This site asked a binder to cover a helical surface where small alanines and an isoleucine lay among glutamines, a histidine and glutamates, and to cope with neighbouring loops that carried both positive and negative charge. It belonged to a RidA family protein from a Chloroflexota bacterium, and the sequence may represent just one domain. Every structure and binding outcome described here was computed, and none was measured.

Target: MLLDLHPEPRRNPVTVRTSAGTTSVGALEYSESFIQTIAAANHALAALEQEGAFVREQQTEYEVLNHFDSDAAWRTYMEAEAQYFAPPDAAMLNSIERAPGEILMTEWIRGTRFRRSG

Starting design, a 123-residue nanobody: QVQLQESGGGLVQAGSSLRLACAATGSSVKLDLMGWYRQAPGKQRGMVAIIFSNGVTNYADSVKGRFTISRDNAKNTVYLQMNSLKPEDTATYYCHAESYASRSDSVKIDKYWGQGTQVTVSS

In silico complex, binder last:
């Protein structure tokens, strides 16, 4: 049994939650290098599937909501994960600075289960 | 709208070499992946070799050591050097490209195919 897990490479909405409500401040994009890494893995698995080494059984997607208590916490995370994301645009950074609150970032994880043939 | 144009196919004897080329035209869209697939009569279309814009490559086992893929990112052109050709390499070879975007609520993968070029390897 082989389980493949990775982020779904799509826009990642970012919102700020305050006592006044929740506001969208834009979305993050994964870096080009990371999207290509995911694609390379997907193409390698597809080749193994076509050669008959594995059979795809199930594919699912689930939402992950990342919480950051502050701008500083979010910035620390973005610095640690810089190779995976395109830089945030200036509009997003300005919006976060002007309305401090909890920062919420949505990601989607794709899981694919394979069974070995034979 | 990306259009892929293959060239370099033909009829050759076993043991010969061929070089396929494929140029992408009609758009300035970034092509993250370019590569080659092939289909022989009665068989499914299968991956031969792919190359990403960062230079990462992947090859089908049946061609490793004999075929070499390369690309010129500035020209959006991919090449397949095919050495030590065998009759089982006989197929229609299709240029393939993919463009990736995470600028929407879902992954957008635009996929492009060429019209194909025939490679025939006689014994």
């Amino acid at each position: 049994m082989l389980l493949d897990l990775h982020p779904e490479p799509r826009r990642n909405p970012v919102t700020v939650r305050t006592s006044a409500g929740t506001t969208s401040v834009g979305a993050l994009e994964y870096s080009e290098s990371f999207i290509q890494t995911i694609a390379a893995a997907n193409h390698a698995l597809a080749a193994l599937e076509q050669e008959g080494a594995f059979v795809r059984e199930q594919q699912t997607e689930y939402e992950v909501l990342n919480h950051f208590d502050s701008d500083a916490a979010w910035r620390t995370y973005m610095e640690a994960e810089a190779q995976y994301f395109a830089p945030p645009d200036a509009a997003m950074l300005n919006s976060i600075e002007r309305a401090p609150g909890e920062i919420l970032m949505t990601e989607w994880i794709r899981g694919t289960r394979f069974r070995r043939s034979g | 709208q990306v259009q892929l144009q293959e060239s370099g196919g033909g009829l050759v004897q076993a043991g010969s070499s061929l070089r396929l080329a494929c140029a992408a035209t009609g758009s300035s869209v970034k092509l993250d992946l370019m590569g080659w697939y092939r289909q022989a009569p009665g068989k499914q279309r299968g991956m031969v070799a792919i190359i990403f814009s960062n230079g990462v490559t992947n090859y089908a086992d049946s061609v490793k050591g004999r075929f070499t893929i390369s690309r010129d990112n500035a020209k959006n052109t991919v090449y397949l050097q095919m050495n030590s050709l065998k009759p089982e390499d006989t197929a229609t070879y299709y240029c393939h490209a993919e463009s990736y975007a995470s600028r929407s609520d879902s992954v957008k993968i635009d996929k492009y195919w060429g019209q194909g070029t025939q490679v025939t390897v006689s014994s």

Numbering ran sequentially along each chain, with no antibody scheme. At the start, the binder's CDR1 and CDR2 lay against the target's helical face, while CDR3 stretched from that face to the loops.

The first candidate, p.Tyr100Glu in CDR3, was predicted to weaken binding. The binder's tyrosine had rested on target Ile35 and Ala39, and with glutamate the model found no reliable placement for the nanobody. A charged carboxylate was probably a poor substitute for a ring on this nonpolar patch.

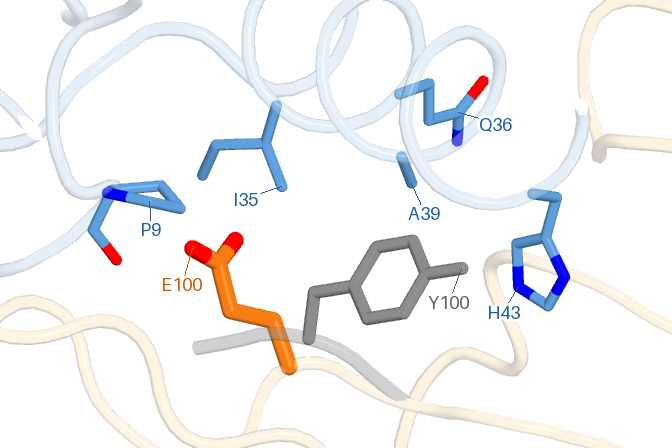
p.Tyr100Glu overlaid on the earlier pose near target Ile35 and Ala39, with the old side chain gray, the new one orange and target residues blue. These views use one predicted model apiece and draw its polar contacts as dashes; the text goes by what most predictions agree on, which may be fewer bonds.

With p.Tyr100Val at the same position, predicted affinity fell and the docking became uncertain. Valine was nonpolar but much shorter than tyrosine, which suggested that hydrophobicity alone was not enough to cover target Ile35 and Ala39.

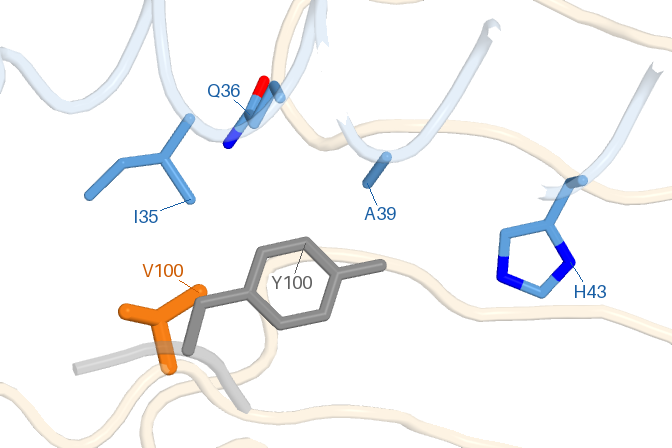
p.Tyr100Val overlaid on the earlier pose, beside target Ile35 and Ala39.

The CDR3 pair p.Tyr100Phe/p.Ser106Thr was less likely to bind, by the model, and had no dependable pose. Phenylalanine kept the ring but dropped the hydroxyl, while threonine added a methyl group to a serine that only grazed target Arg10. The old contacts offered no clear explanation, and either mutation could have been responsible.

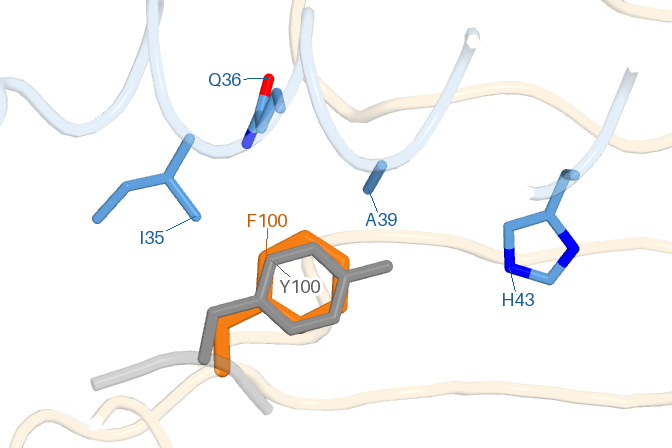
p.Tyr100Phe near target Ile35, Gln36, Ala39 and His43.

Combining CDR2 and CDR3 mutations, p.Ser53Asp/p.Ser102Lys gave a predicted loss. The binder's Ser53 had hydrogen-bonded to target Gln36, and its Ser102 had brushed target Arg11 and Glu29. Both small, neutral side chains became charged, and the complex could no longer be placed with confidence. Their effects could not be separated.

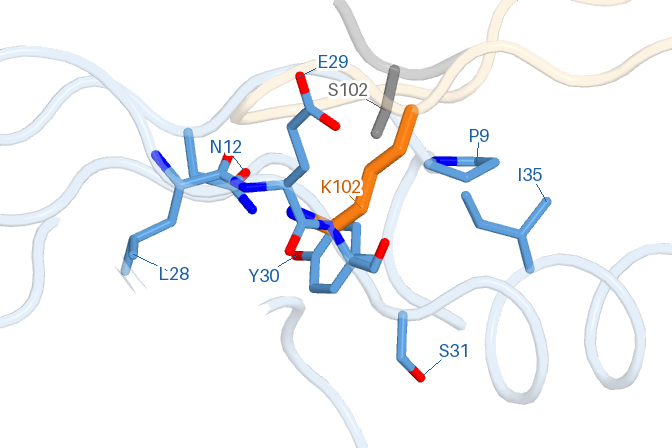
p.Ser102Lys overlaid on the earlier pose, near target Pro9, Glu29 and Ile35.

The candidate p.Asp32His/p.Val107Thr was predicted to diminish binding. In CDR1, the binder's Asp32 had sat near the like charge of target Glu32, but it had also hydrogen-bonded to and leaned on target Gln36. Its Val107, in CDR3, had lain against target Glu8 and Pro9. No trustworthy pose emerged, so any relief of repulsion was apparently outweighed by disturbing one or both contacts.

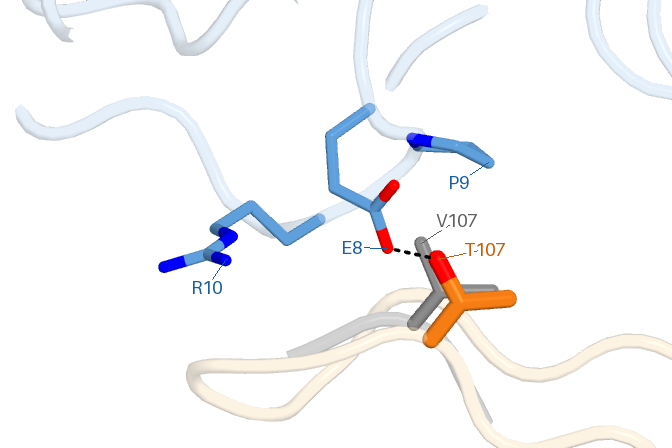
p.Val107Thr beside target Glu8, Pro9 and Arg10.

Predicted affinity fell with p.Glu98His in CDR3. The binder's glutamate had formed a hydrogen bond with target His43, whereas the variant's position on the target was unresolved. A carboxylate is a good acceptor for a histidine NH, and a second imidazole may have lacked the reach or charge to replace it.

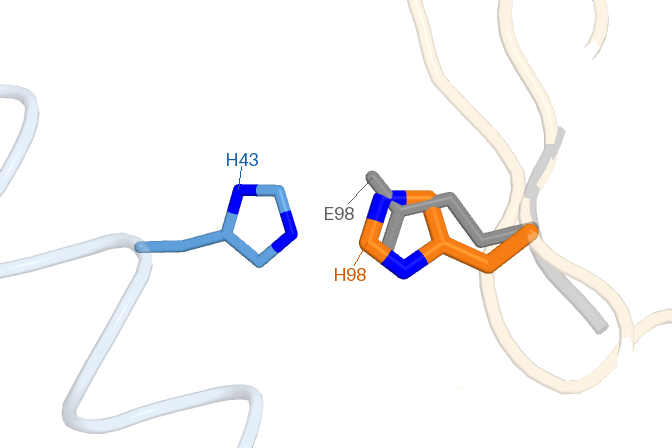
p.Glu98His overlaid on the earlier pose, next to target His43.

For p.Ser102Gly in CDR3, the result was a predicted loss, with no settled binding mode. The serine's faint contacts with target Arg11 and Glu29 did little to explain this. Glycine may have allowed too much backbone freedom at this point in the loop.

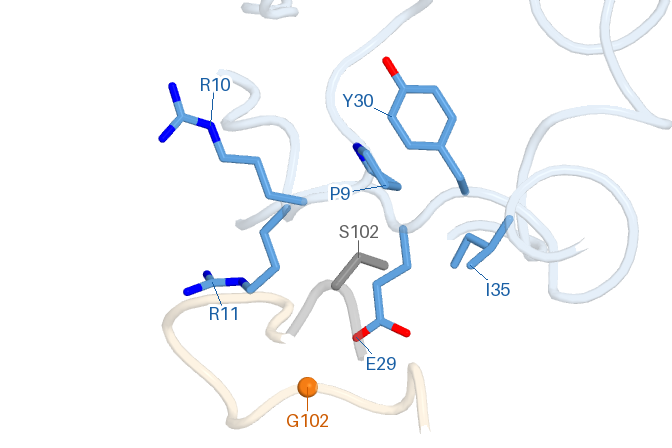
p.Ser102Gly overlaid on the earlier pose, near target Arg11 and Glu29.

The mutation p.Val107Glu was predicted to weaken binding and left the arrangement of the complex in doubt. It replaced a compact nonpolar contact against target Glu8 and Pro9 with an acid, which plausibly repelled the glutamate and suited the proline ring poorly.

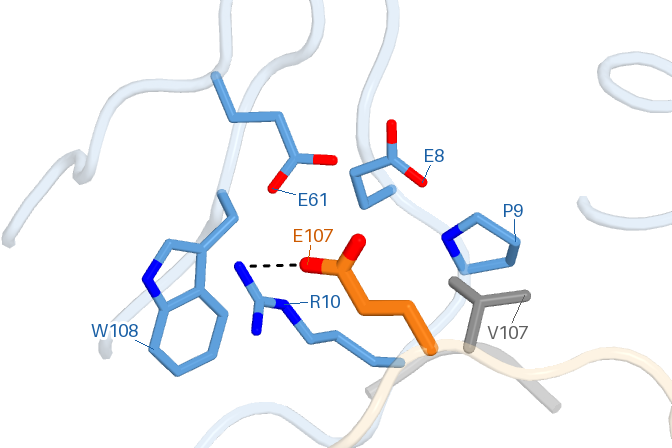
p.Val107Glu near target Glu8, Pro9 and Arg10.

The candidate p.Arg103Gly, in CDR3, was more likely to bind, by the model, and became the running best. The arginine had lain against target Glu29. Glycine instead made a backbone-to-backbone hydrogen bond with target Arg11, and the binder's Ser102 took over the contact with Glu29. The gain may have come from this resettling of the loop's main chain.

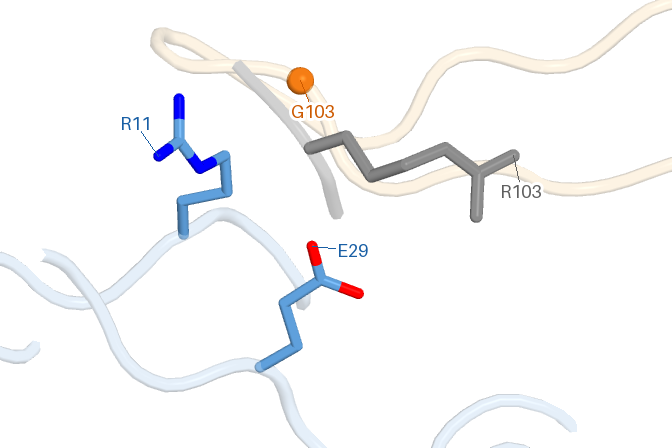
p.Arg103Gly with target Arg11 and Glu29.

On that background, p.Phe52Leu in CDR2 was predicted to diminish binding. The phenylalanine had spread across target Gln36, Ala39 and Ala40. Leucine held no lasting contact, and the nanobody adopted a different pose. The small alanines probably left a shallow surface that a broad, flat ring covered better.

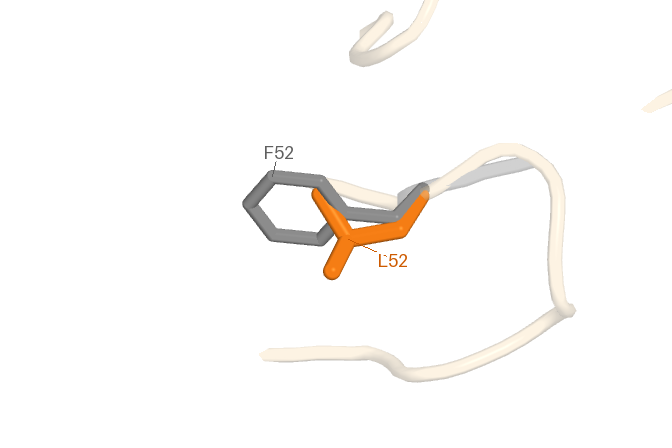
p.Phe52Leu with the earlier binder overlaid on the new pose, where no target residue was close enough to draw.

A large predicted loss followed p.Asp32Asn/p.Glu98Pro, and the model could not dock the variant convincingly. The binder lost the acids that had hydrogen-bonded to target Gln36 and His43. Asparagine could in principle still form such a bond, whereas proline had no polar side chain and might have distorted the base of CDR3, but the share of each was unknown.

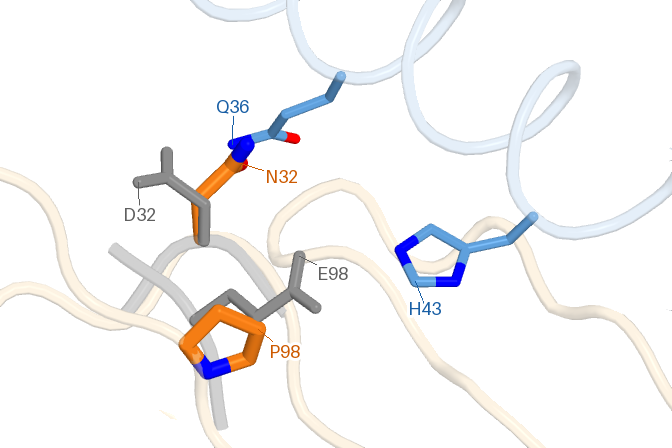
p.Asp32Asn/p.Glu98Pro overlaid on the earlier pose, with target Gln36 and His43.

Predicted affinity fell sharply with p.Leu33Phe in CDR1. The leucine had nestled against target His43, and phenylalanine yielded no credible pose. Since the binder's Ile50 and Glu98 also met this histidine, there may have been no room for a larger, rigid ring.

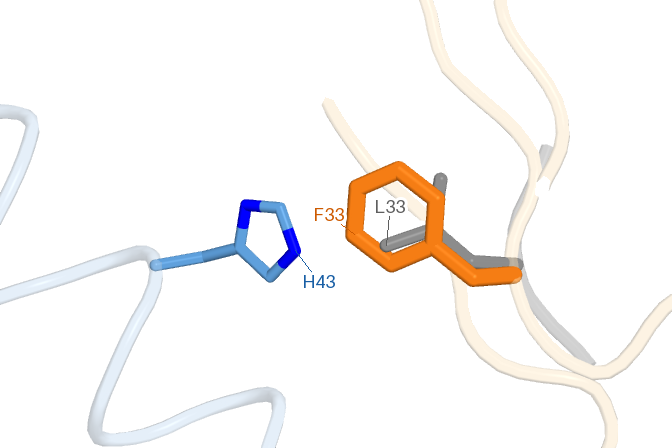
p.Leu33Phe overlaid on the earlier pose, beside target His43.

The single mutation p.Asp32Arg made the nanobody far less likely to bind, by the model. The aspartate's hydrogen bond and close fit with target Gln36 gave way to an ill-defined complex. Although the nearby target Glu32 might have seemed to invite a positive charge, a short acceptor facing Gln36 appeared to matter more.

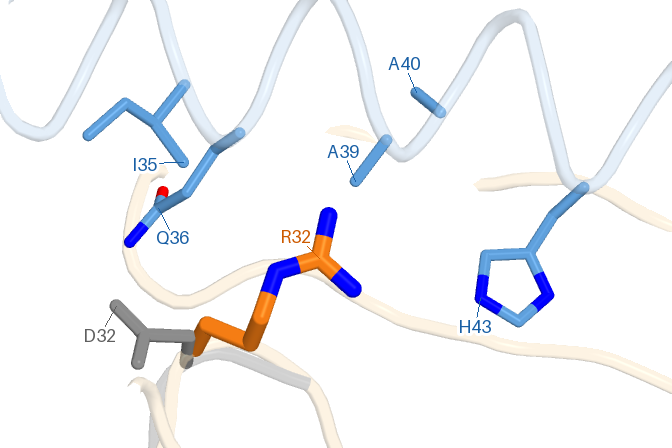
p.Asp32Arg overlaid on the earlier pose, near target Gln36, Ala39 and His43.

In CDR3, p.Ser104Asp was predicted to boost binding greatly and was carried forward. Aspartate kept the serine's backbone hydrogen bond to target Arg10 and added a salt bridge with target Arg11, the likeliest source of the gain. Nearby, the binder's Val107 acquired a backbone hydrogen bond to target Glu8, while its Asp105 lost one to target Arg10.

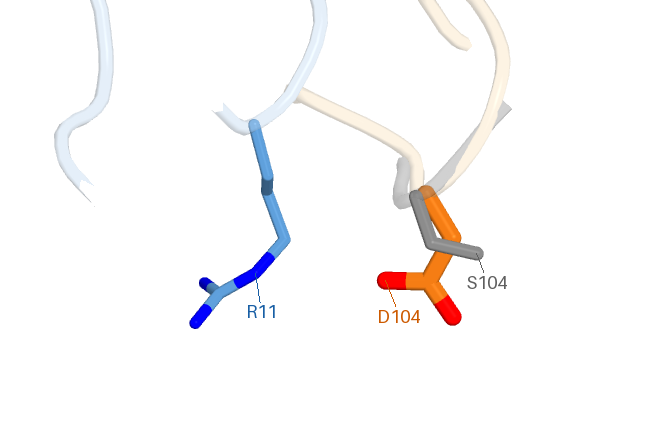
p.Ser104Asp beside target Arg11.

The adjacent CDR3 mutations p.Ala101Thr/p.Ser102Pro were predicted to strengthen binding, and this candidate became the running best. Neither residue at binder position 101 touched the target consistently. The serine had lain against target Arg10 and Glu29, and proline retained only the latter contact. The binder's Asn54 gained a hydrogen bond to target Thr37, and its Val107 lost the backbone bond to target Glu8. Proline may have stiffened the loop, consistent with the earlier glycine result there, but neither mutation was tried alone.

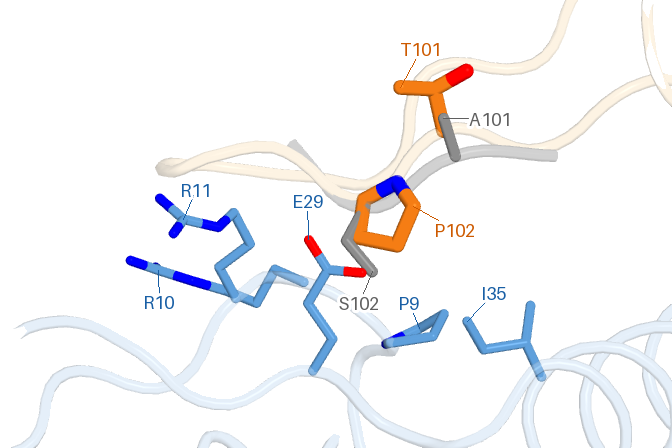
p.Ala101Thr/p.Ser102Pro near target Arg10, Arg11 and Glu29.

With p.Ser106Trp in CDR3 came a predicted loss. Serine had skimmed target Glu8 and Arg10, and tryptophan merely skimmed Arg10. The bulky ring found no new surface to cover, though these faint contacts did not explain the decline.

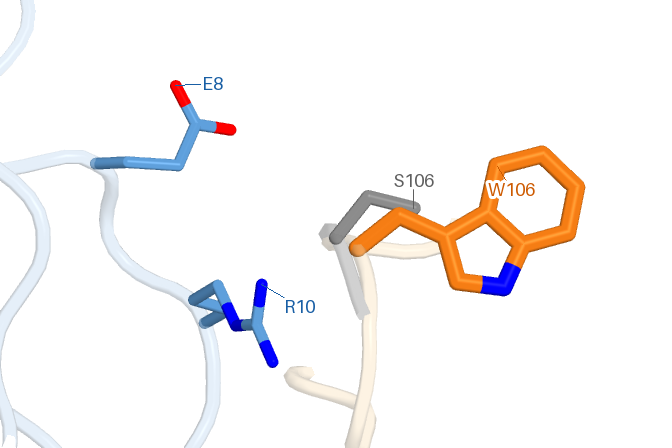
p.Ser106Trp near target Glu8 and Arg10.

The reversion p.Gly103Arg left predicted affinity about the same, and the running best kept its glycine. Both residues made the backbone-to-backbone hydrogen bond with target Arg11. In the remodelled loop, therefore, that bond did not require glycine, and the side chain seemed to matter little.

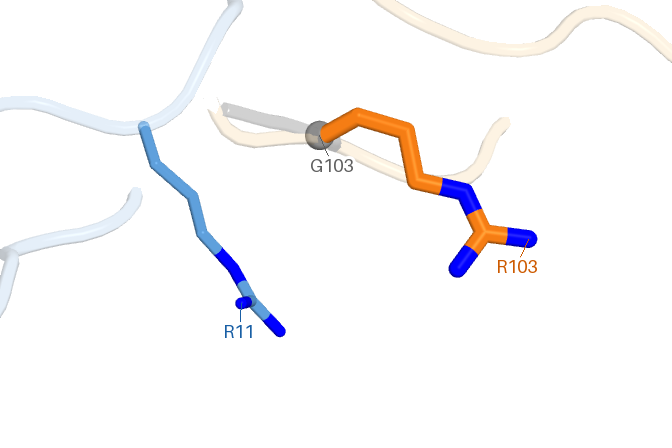
p.Gly103Arg beside target Arg11.

The best design overall was p.Ala101Thr/p.Ser102Pro/p.Arg103Gly/p.Ser104Asp. It had a confidently modelled interface and was predicted to bind far more strongly than the starting nanobody.

Final design: QVQLQESGGGLVQAGSSLRLACAATGSSVKLDLMGWYRQAPGKQRGMVAIIFSNGVTNYADSVKGRFTISRDNAKNTVYLQMNSLKPEDTATYYCHAESYTPGDDSVKIDKYWGQGTQVTVSS

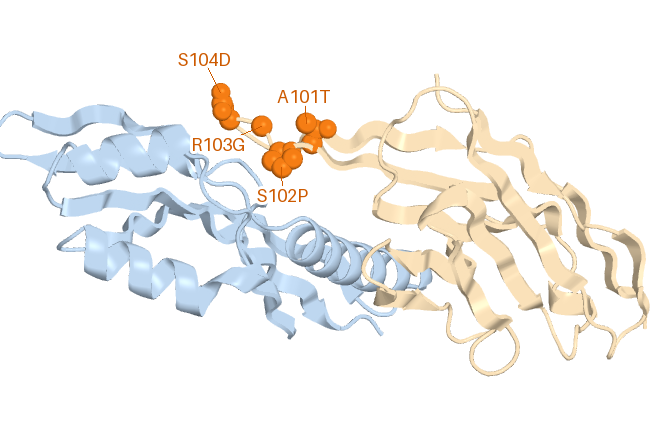
The whole final complex, with the target pale blue, the binder pale orange and side chains that differ from the start as orange spheres.

On the helical face, the predictions favored keeping the binder's aromatic Phe52 over target Gln36, Ala39 and Ala40, and its Tyr100 over target Ile35 and Ala39. Target Gln36 was best served by short hydrogen-bonding partners, namely the binder's Asp32, Ser53 and Asn54. Target His43 suited the aliphatic Leu33 and Ile50 together with the acidic Glu98.

Along the target's loops, the predictions favored an aspartate at binder position 104 to pair with target Arg11, a backbone hydrogen bond from position 103 with either glycine or arginine, Thr101 and Pro102 as a pair, and a nonpolar Val107 against target Pro9. They argued against replacing the rings at binder positions 52 and 100 with smaller side chains, enlarging 33 or 106, and placing arginine at 32, histidine at 98, glycine at 102 or glutamate at 107.